Student: What is the target, and where does the binder sit?

Tutor: It is immunity protein 53 of a Streptomyces polymorphic toxin system, or one domain of it. The site combines a helix face with a neighbouring strand. All structures and binding outcomes here are computed predictions, not measurements.

Student: The target sequence is: MVAPDGRDPGTNALAGLVRWYRSQCDGDWEHEYGVRLASLDNPGWHIEVDLLETDAEGRLMPKRRTDDGQGKWLVAWSDGEMFRASCDPGSLPEMLGLFQEFVFHEARGSGSRGAAGAVC

The starting minibinder, 90 residues long, is: NEEDEEEEAREFLEALAERHRAAGFDAQVRRLDDEERERLGGEAFFSLTVESPDGTKAIFYFTRSNNLEFRFGDVRDEDVVARIFEIAIQ

Here is the predicted structure of the unmutated complex.
Amino acid sequence: MVAPDGRDPGTNALAGLVRWYRSQCDGDWEHEYGVRLASLDNPGWHIEVDLLETDAEGRLMPKRRTDDGQGKWLVAWSDGEMFRASCDPGSLPEMLGLFQEFVFHEARGSGSRGAAGAVC
Amino acid sequence: NEEDEEEEAREFLEALAERHRAAGFDAQVRRLDDEERERLGGEAFFSLTVESPDGTKAIFYFTRSNNLEFRFGDVRDEDVVARIFEIAIQ
Repeated sequence: MVAPDGRDPGTNALAGLVRWYRSQCDGDWEHEYGVRLASLDNPGWHIEVDLLETDAEGRLMPKRRTDDGQGKWLVAWSDGEMFRASCDPGSLPEMLGLFQEFVFHEARGSGSRGAAGAVC
Repeated sequence: NEEDEEEEAREFLEALAERHRAAGFDAQVRRLDDEERERLGGEAFFSLTVESPDGTKAIFYFTRSNNLEFRFGDVRDEDVVARIFEIAIQ
């Protein structure tokens, strides 16, 4: 899964997640909340992103599940307080890309509350 | 038993640290104290902190369920964080 420009899509998507995280840090949020990315032993990846007190607070996403029956699968949802997703080992770029679409669903203003001097 | 779990976690993280050191990062495995472990829900015994020359940091834990957990520290360059993670999963 190599993009035509030669960059690894997973690396680009992760950097986007980190940029969002950094923009939400305000010196308080990141001490109680955050982002957790972990491996699964079945195998795969799982991510949890706290949404409370971020620009995505309250944003719902009904559970979405795709499974091609050949080892490619992804499940994701948001209850407005947390975005959760899991995927097979090879679909990490897709999972992270889905989060990027989720947080950029509506145009985010530059300089939101998370940009001001946060340490992350 | 707990001593075996601790040693397994340490060995895993030290192997990971060597990969990051080979790539030019400062990588330090450190035992968590009781207070730190409590904050993490008792799931980890050690942390691996990886730091780039520009001061970007990322942290790994190896949990009791044998899962690698990745968290962000200080971030100066988001692409460096992504590179640190990429090295870990190669």

How do they meet?

Tutor: The binder's fourth strand pairs with the target's backbone at Leu37 and Ser39. Its third helix lies against target Leu14, Val18 and Trp45.

Student: The first trial changes binder Leu68 to Tyr and Glu78 to Ile. What happens?

Tutor: The modelled interaction gets much weaker. Originally, Leu68 pairs its backbone with target Ser39, and Glu78, in the third helix, forms a salt bridge with target Arg22. Isoleucine cannot keep that bridge, but the variant has no reliable placement, so the cause is uncertain.

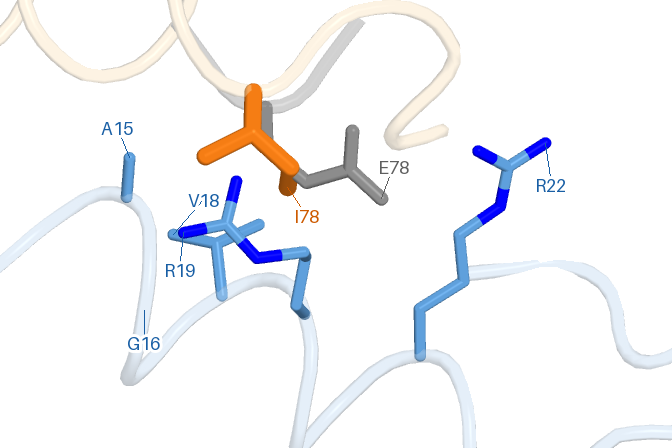
Glu78 to Ile, overlaid on the earlier pose, with the old side chain gray, the new orange, and target residues including Val18, Arg19 and Arg22 blue. These views use one predicted model apiece and draw its polar contacts as dashes; the description keeps to bonds found in a majority of the models.

Student: What about Val75 to Glu with Glu86 to Tyr?

Tutor: Predicted binding is far weaker than the start's. Val75, in a loop, rests against target Val18, while Glu86 hydrogen-bonds to target Thr11. A charge beside nonpolar Val18 may be costly, though no dependable pose shows it.

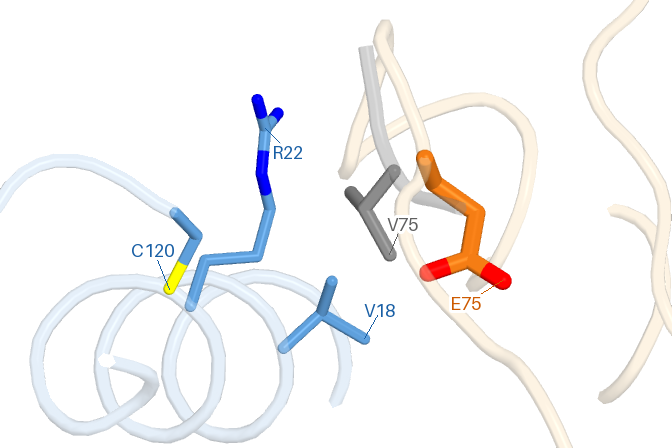
Val75 to Glu, beside target Val18 and Arg22.

Student: And Leu68 to Lys with Glu78 to Gln?

Tutor: Again the modelled interaction weakens greatly, and the placement is uncertain. Glutamine lacks the charge that pairs with target Arg22, but lysine on the pairing strand could also be responsible. The start remains the running best.

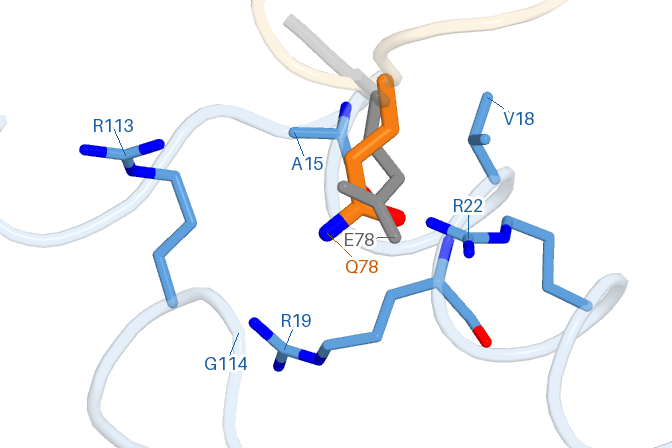
Glu78 to Gln, near target Val18, Arg19 and Arg22.

Student: How do Pro53 to Ala and Glu78 to Pro fare?

Tutor: The modelled interaction gets much stronger, and both enter the running best. Loop position 53 has no lasting target contact either way. Pro78 gives up the salt bridge and nestles against target Val18, Arg19 and Arg22. Binder Asn67 gains a hydrogen bond to target Ser39, and Phe70 now presses on target Leu37. Proline may steady the beginning of the helix, although its effect is not isolated.

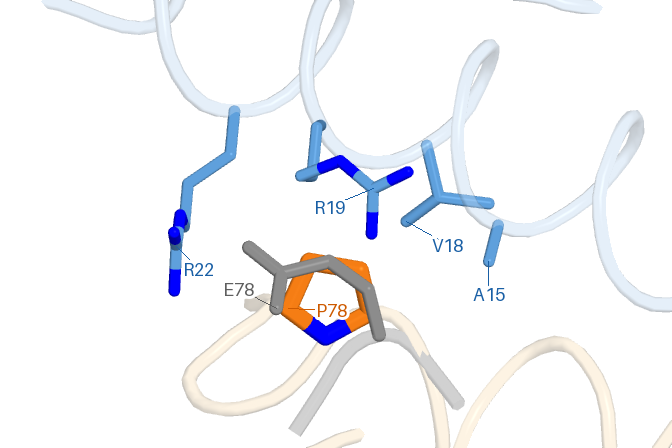
Glu78 to Pro, with target Ala15, Val18, Arg19 and Arg22.

Student: From there, what do Ser65 to Asn and Ala82 to Gly do?

Tutor: They weaken predicted binding sharply, leaving no trustworthy pose. Ser65 only grazes target Asp41, whereas Ala82 sits against target Leu14. Glycine removes that methyl group and may loosen the helix.

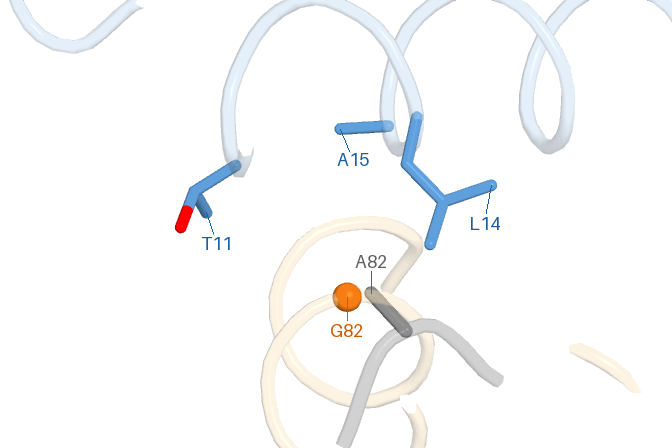
Ala82 to Gly, facing target Thr11, Leu14 and Ala15.

Student: Suppose the replacements are Val75 to Ala and Ala82 to Val?

Tutor: The modelled interaction gets weaker. Ala75 keeps target Tyr21 and Arg22 but loses Val18. Val82 reaches target Thr11 and Ala15 as well as Leu14, so touching more residues does not guarantee a better design.

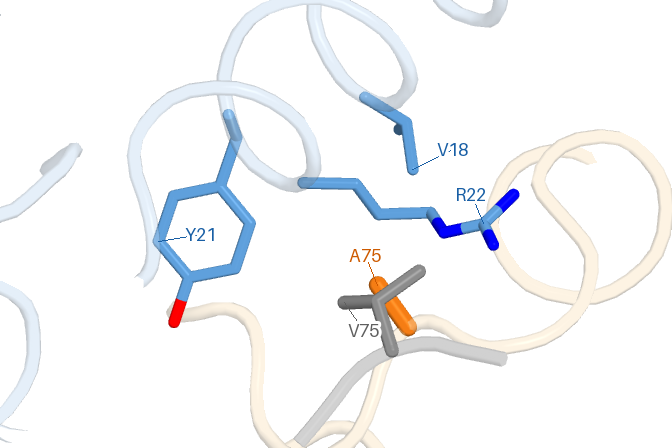
Val75 to Ala, beside target Val18, Tyr21 and Arg22.

Student: What comes of Pro78 to Glu with Ile89 to Thr?

Tutor: A much weaker modelled interaction. The salt bridge to target Arg22 returns, but binder Asn67 loses its hydrogen bond to target Ser39. Thr89 still meets target Trp45, with less nonpolar surface to offer. This fits a benefit from proline, from isoleucine, or from both.

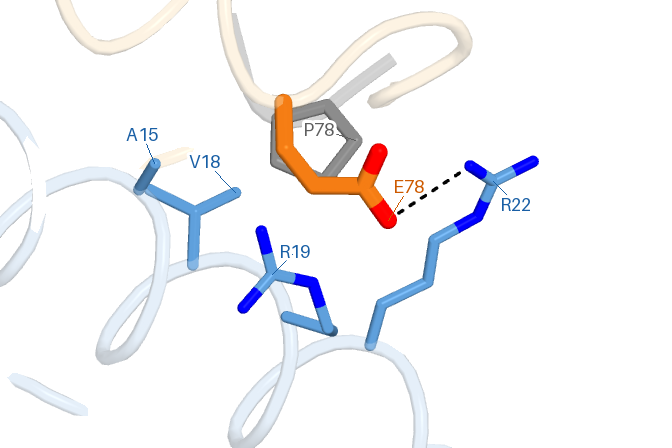
Pro78 to Glu, near target Val18, Arg19 and Arg22.

Student: And Arg71 to Trp with Val81 to Thr?

Tutor: Predicted binding becomes far weaker. Trp71 still lies against target Arg36, removing a close pairing of positive charges, and Thr81 still touches target Val18. However, hydrogen bonds from Asn67 to target Ser39 and from Phe72 to target Tyr21 disappear. Threonine's hydroxyl may also suit the nonpolar patch poorly.

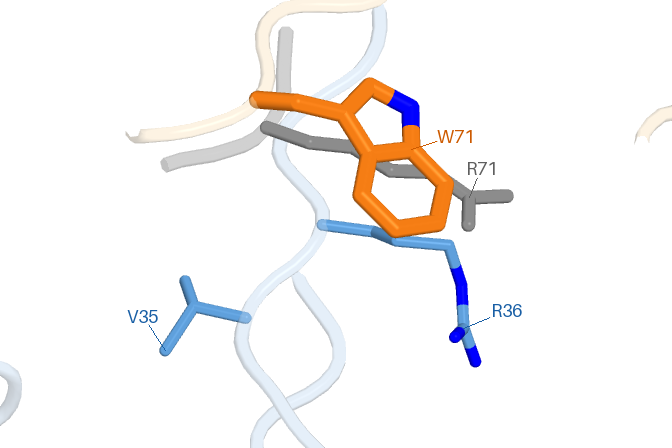
Arg71 to Trp, alongside target Val35 and Arg36.

Student: What about Glu69 to Gln and Arg76 to Tyr?

Tutor: That trial weakens the modelled interaction greatly. In the running best, Glu69 contacts target Ala38, and Arg76's backbone hydrogen-bonds to target Arg22. The variant cannot be placed reliably, and those contacts do not explain the loss.

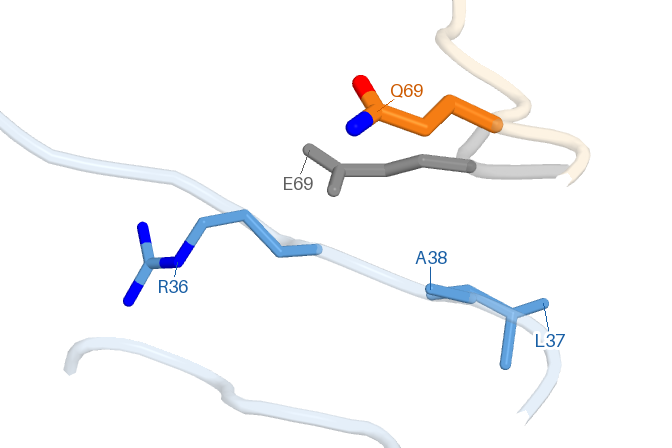
Glu69 to Gln, with target Arg36, Leu37 and Ala38.

Student: How does Arg71 to Ser with Phe72 to Leu turn out?

Tutor: Far weaker in predicted binding, with no settled pose. Arg71 lies along target Arg36, and Phe72 fits among target Leu17, Val18, Tyr21 and Val35. Smaller side chains plausibly leave these surfaces poorly covered.

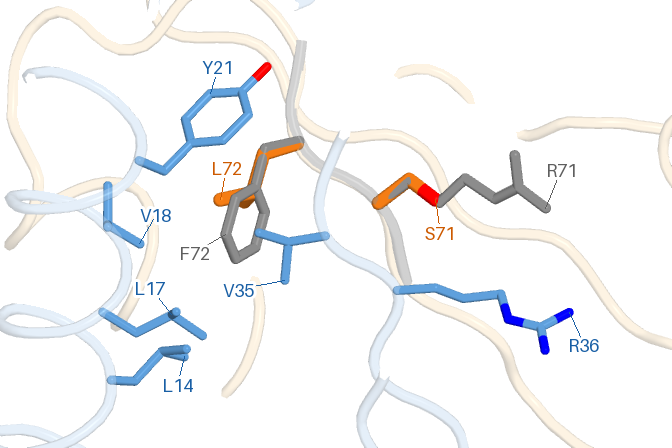
Phe72 to Leu and Arg71 to Ser, near target Val18, Tyr21, Val35 and Arg36.

Student: And Leu68 to Asn with Ala82 to Met?

Tutor: The modelled interaction is much weaker, and its geometry unclear. Methionine may be too long for alanine's place against target Leu14. Asparagine, a poor strand former, may also disturb the pairing with target Ser39.

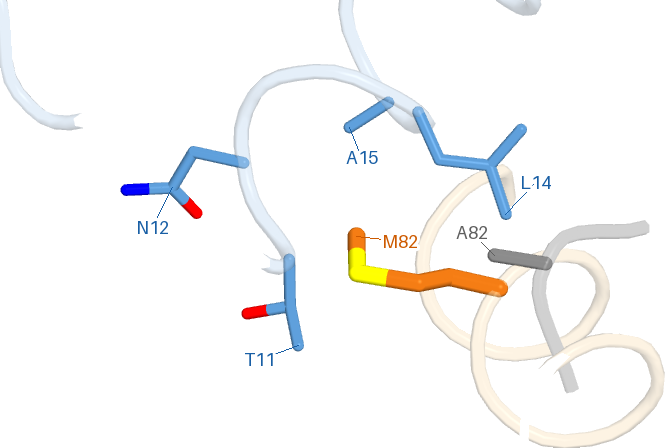
Ala82 to Met, facing target Thr11, Leu14 and Ala15.

Student: What follows from Phe70 to Trp with Ala82 to Gly?

Tutor: A large weakening of predicted binding, without a credible pose. Phe70 both pairs with and leans on target Leu37, where a larger ring might not fit. Glycine again removes the side chain facing target Leu14.

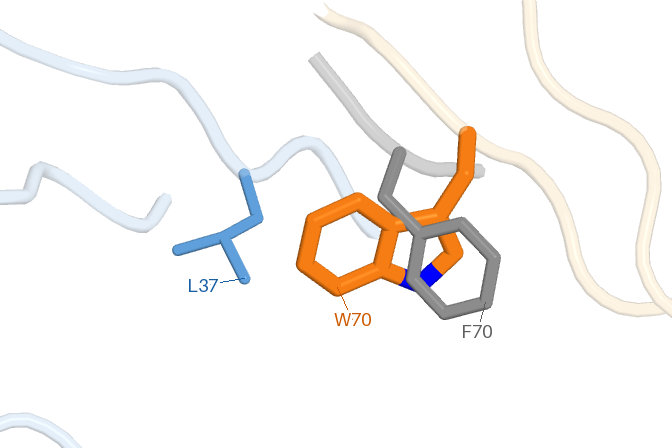
Phe70 to Trp, beside target Leu37.

Student: What about Gln28 to Glu and Asn66 to Gly?

Tutor: The modelled interaction gets stronger, making this the running best. Neither position, in the first and fourth strands respectively, touches the target consistently before or after, and binder Glu86 loses contact with target Thr11. The contacts do not explain the gain. Glycine might ease the backbone into the pairing strand, but that is conjecture.

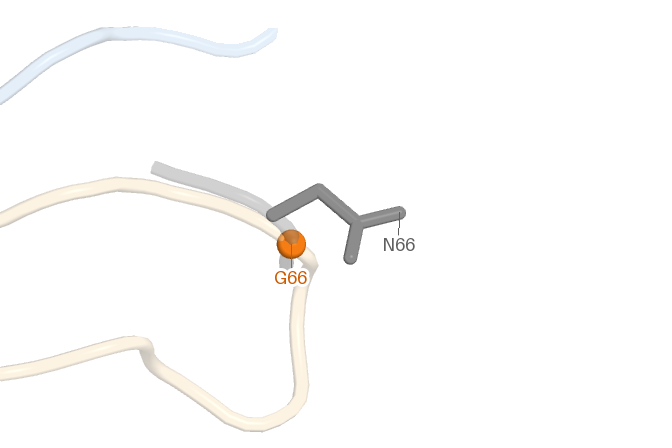
Asn66 to Gly, with no target residue close enough to draw.

Student: On that design, how do Phe70 to Met and Phe72 to Leu fare?

Tutor: Predicted binding weakens drastically, and the binder has no clear placement. Removing the rings that meet target Leu37 and the hollow around Tyr21 probably costs hydrophobic packing.

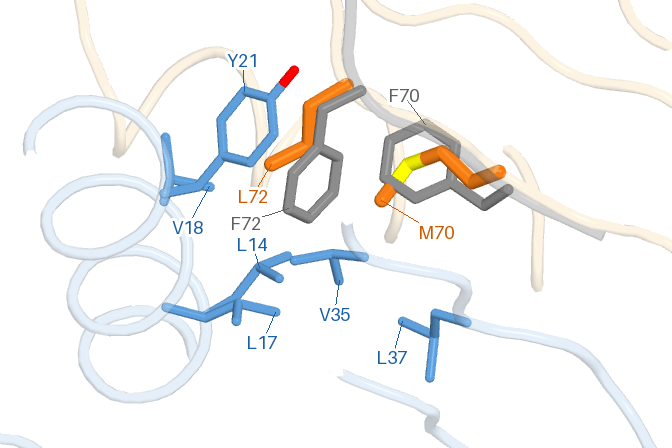
Phe72 to Leu and Phe70 to Met, among target Val18, Tyr21, Val35 and Leu37.

Student: And Glu5 to Ile with Phe70 to Met?

Tutor: This also makes the modelled interaction much weaker. Position 5 has no regular target contact. Met70 keeps the backbone bond to target Leu37 but loses the packing, and Asn67 loses its hold on target Ser39, Leu40 and Asp41. The ring may help seat the strand.

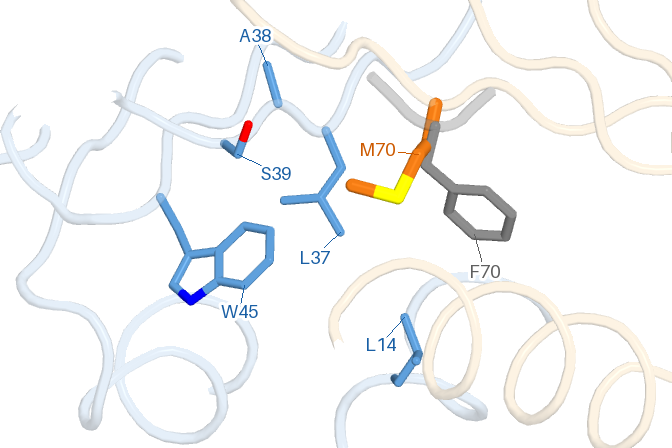
Phe70 to Met, near target Leu14, Leu37, Ser39 and Trp45.

Student: What happens with Phe72 to Leu and Arg76 to Glu?

Tutor: Binding is predicted to be weaker. Leu72 retains target Val18, Tyr21 and Val35 but misses Leu17. Glu76 only brushes target Arg22, losing the backbone hydrogen bond. Either loss could matter.

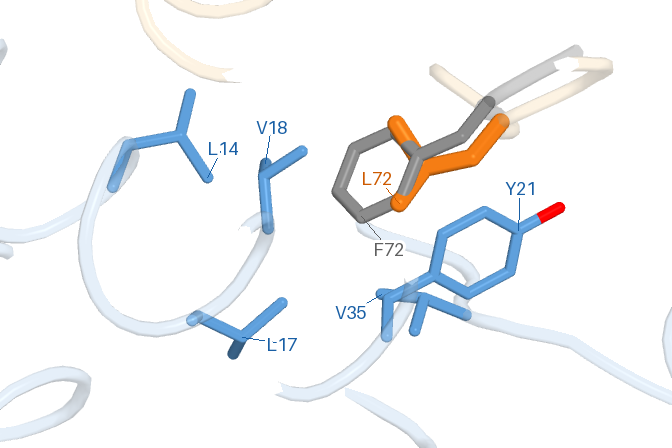
Phe72 to Leu, with target Leu17, Val18, Tyr21 and Val35.

Student: And if Phe72 to Leu comes with Asp79 to Asn?

Tutor: Then the modelled interaction is far weaker than the running best's. Leucine again misses target Leu17, while neutral Asn79 reduces the helix's salt bridge with target Arg19 to a glancing contact.

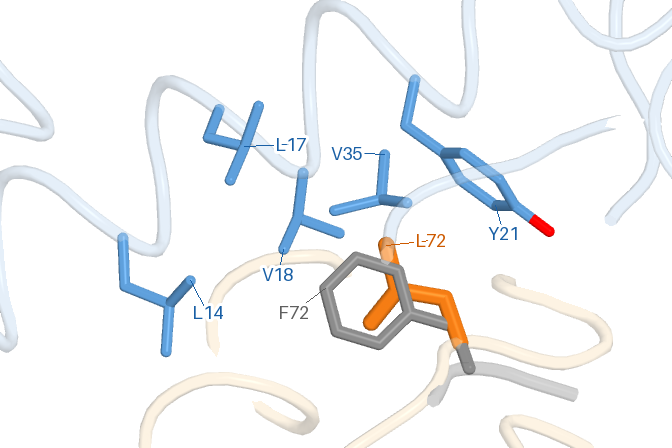
Phe72 to Leu, among target Leu14, Leu17, Val18 and Tyr21.

Student: What about Leu16 to Ile with Phe72 to Leu?

Tutor: Predicted binding gets much weaker. Binder position 16 makes no sustained target contact. Leu72 loses target Leu17 and Val35, and Asp79's bridge to target Arg19 goes too. Leucine is never tested alone at 72, but the recurring losses suggest the ring matters.

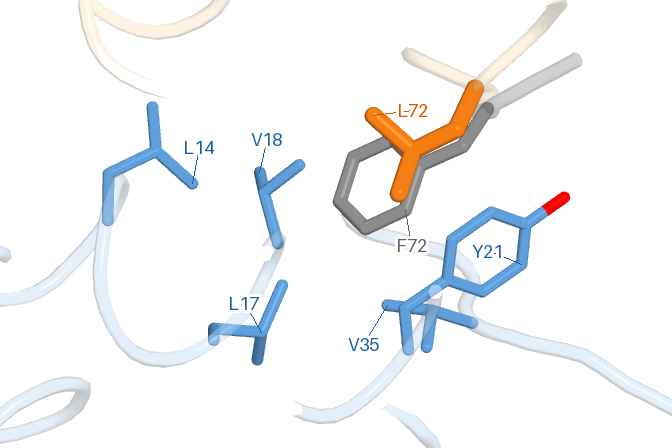
Phe72 to Leu, facing target Leu17, Tyr21 and Val35.

Student: And Asn67 to Thr with Arg71 to Tyr?

Tutor: The modelled interaction weakens greatly, leaving the pose in doubt. Asn67 hydrogen-bonds to target Ser39 and Asp41, which shorter, branched threonine may not span. Tyrosine could also fit poorly where Arg71 meets target Arg36.

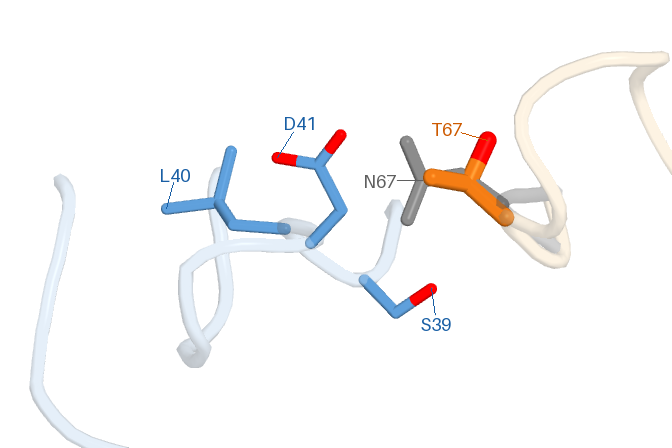
Asn67 to Thr, beside target Ser39, Leu40 and Asp41.

Student: Which design is best overall?

Tutor: The one carrying Gln28 to Glu, Pro53 to Ala, Asn66 to Gly and Glu78 to Pro. Its interface is confidently predicted, and its modelled interaction is much stronger than the start's. Its sequence is: NEEDEEEEAREFLEALAERHRAAGFDAEVRRLDDEERERLGGEAFFSLTVESADGTKAIFYFTRSGNLEFRFGDVRDPDVVARIFEIAIQ

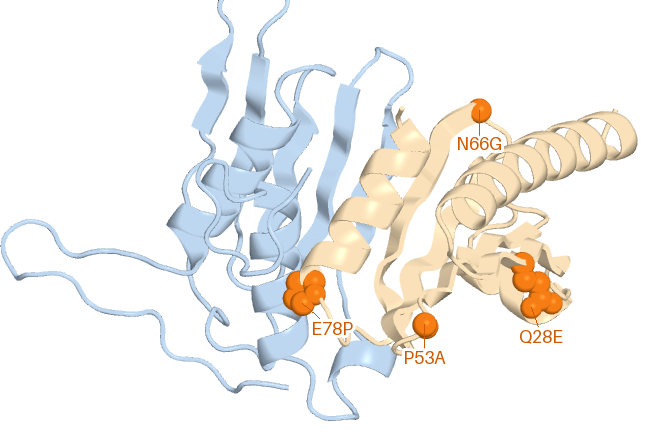
The final complex, with the target pale blue, the binder pale orange and the changed side chains as orange spheres.

Student: So what does this target want from a binder?

Tutor: The predictions favor a paired strand beside a hydrophobic helix face. Binder positions 68 and 70 supply backbone bonds to target Ser39 and Leu37, with Asn67 adding polar contacts. Phenylalanine is favored at 70 and 72, the latter reaching target Leu17. Around target Val18, the binder does best with Val75, Pro78 and Val81, plus small Ala82 against target Leu14 and acidic Asp79 opposite target Arg19. Ile89 and Phe85 cover target Trp45, though Phe85 is never varied.

Because replacements come in pairs, individual preferences remain inferences. Still, the predictions argue against removing the strand's aromatic rings, putting polar groups on the hydrophobic face, or using glycine or bulkier residues at 82. They also favor the design with proline at 78 over those keeping a salt bridge there.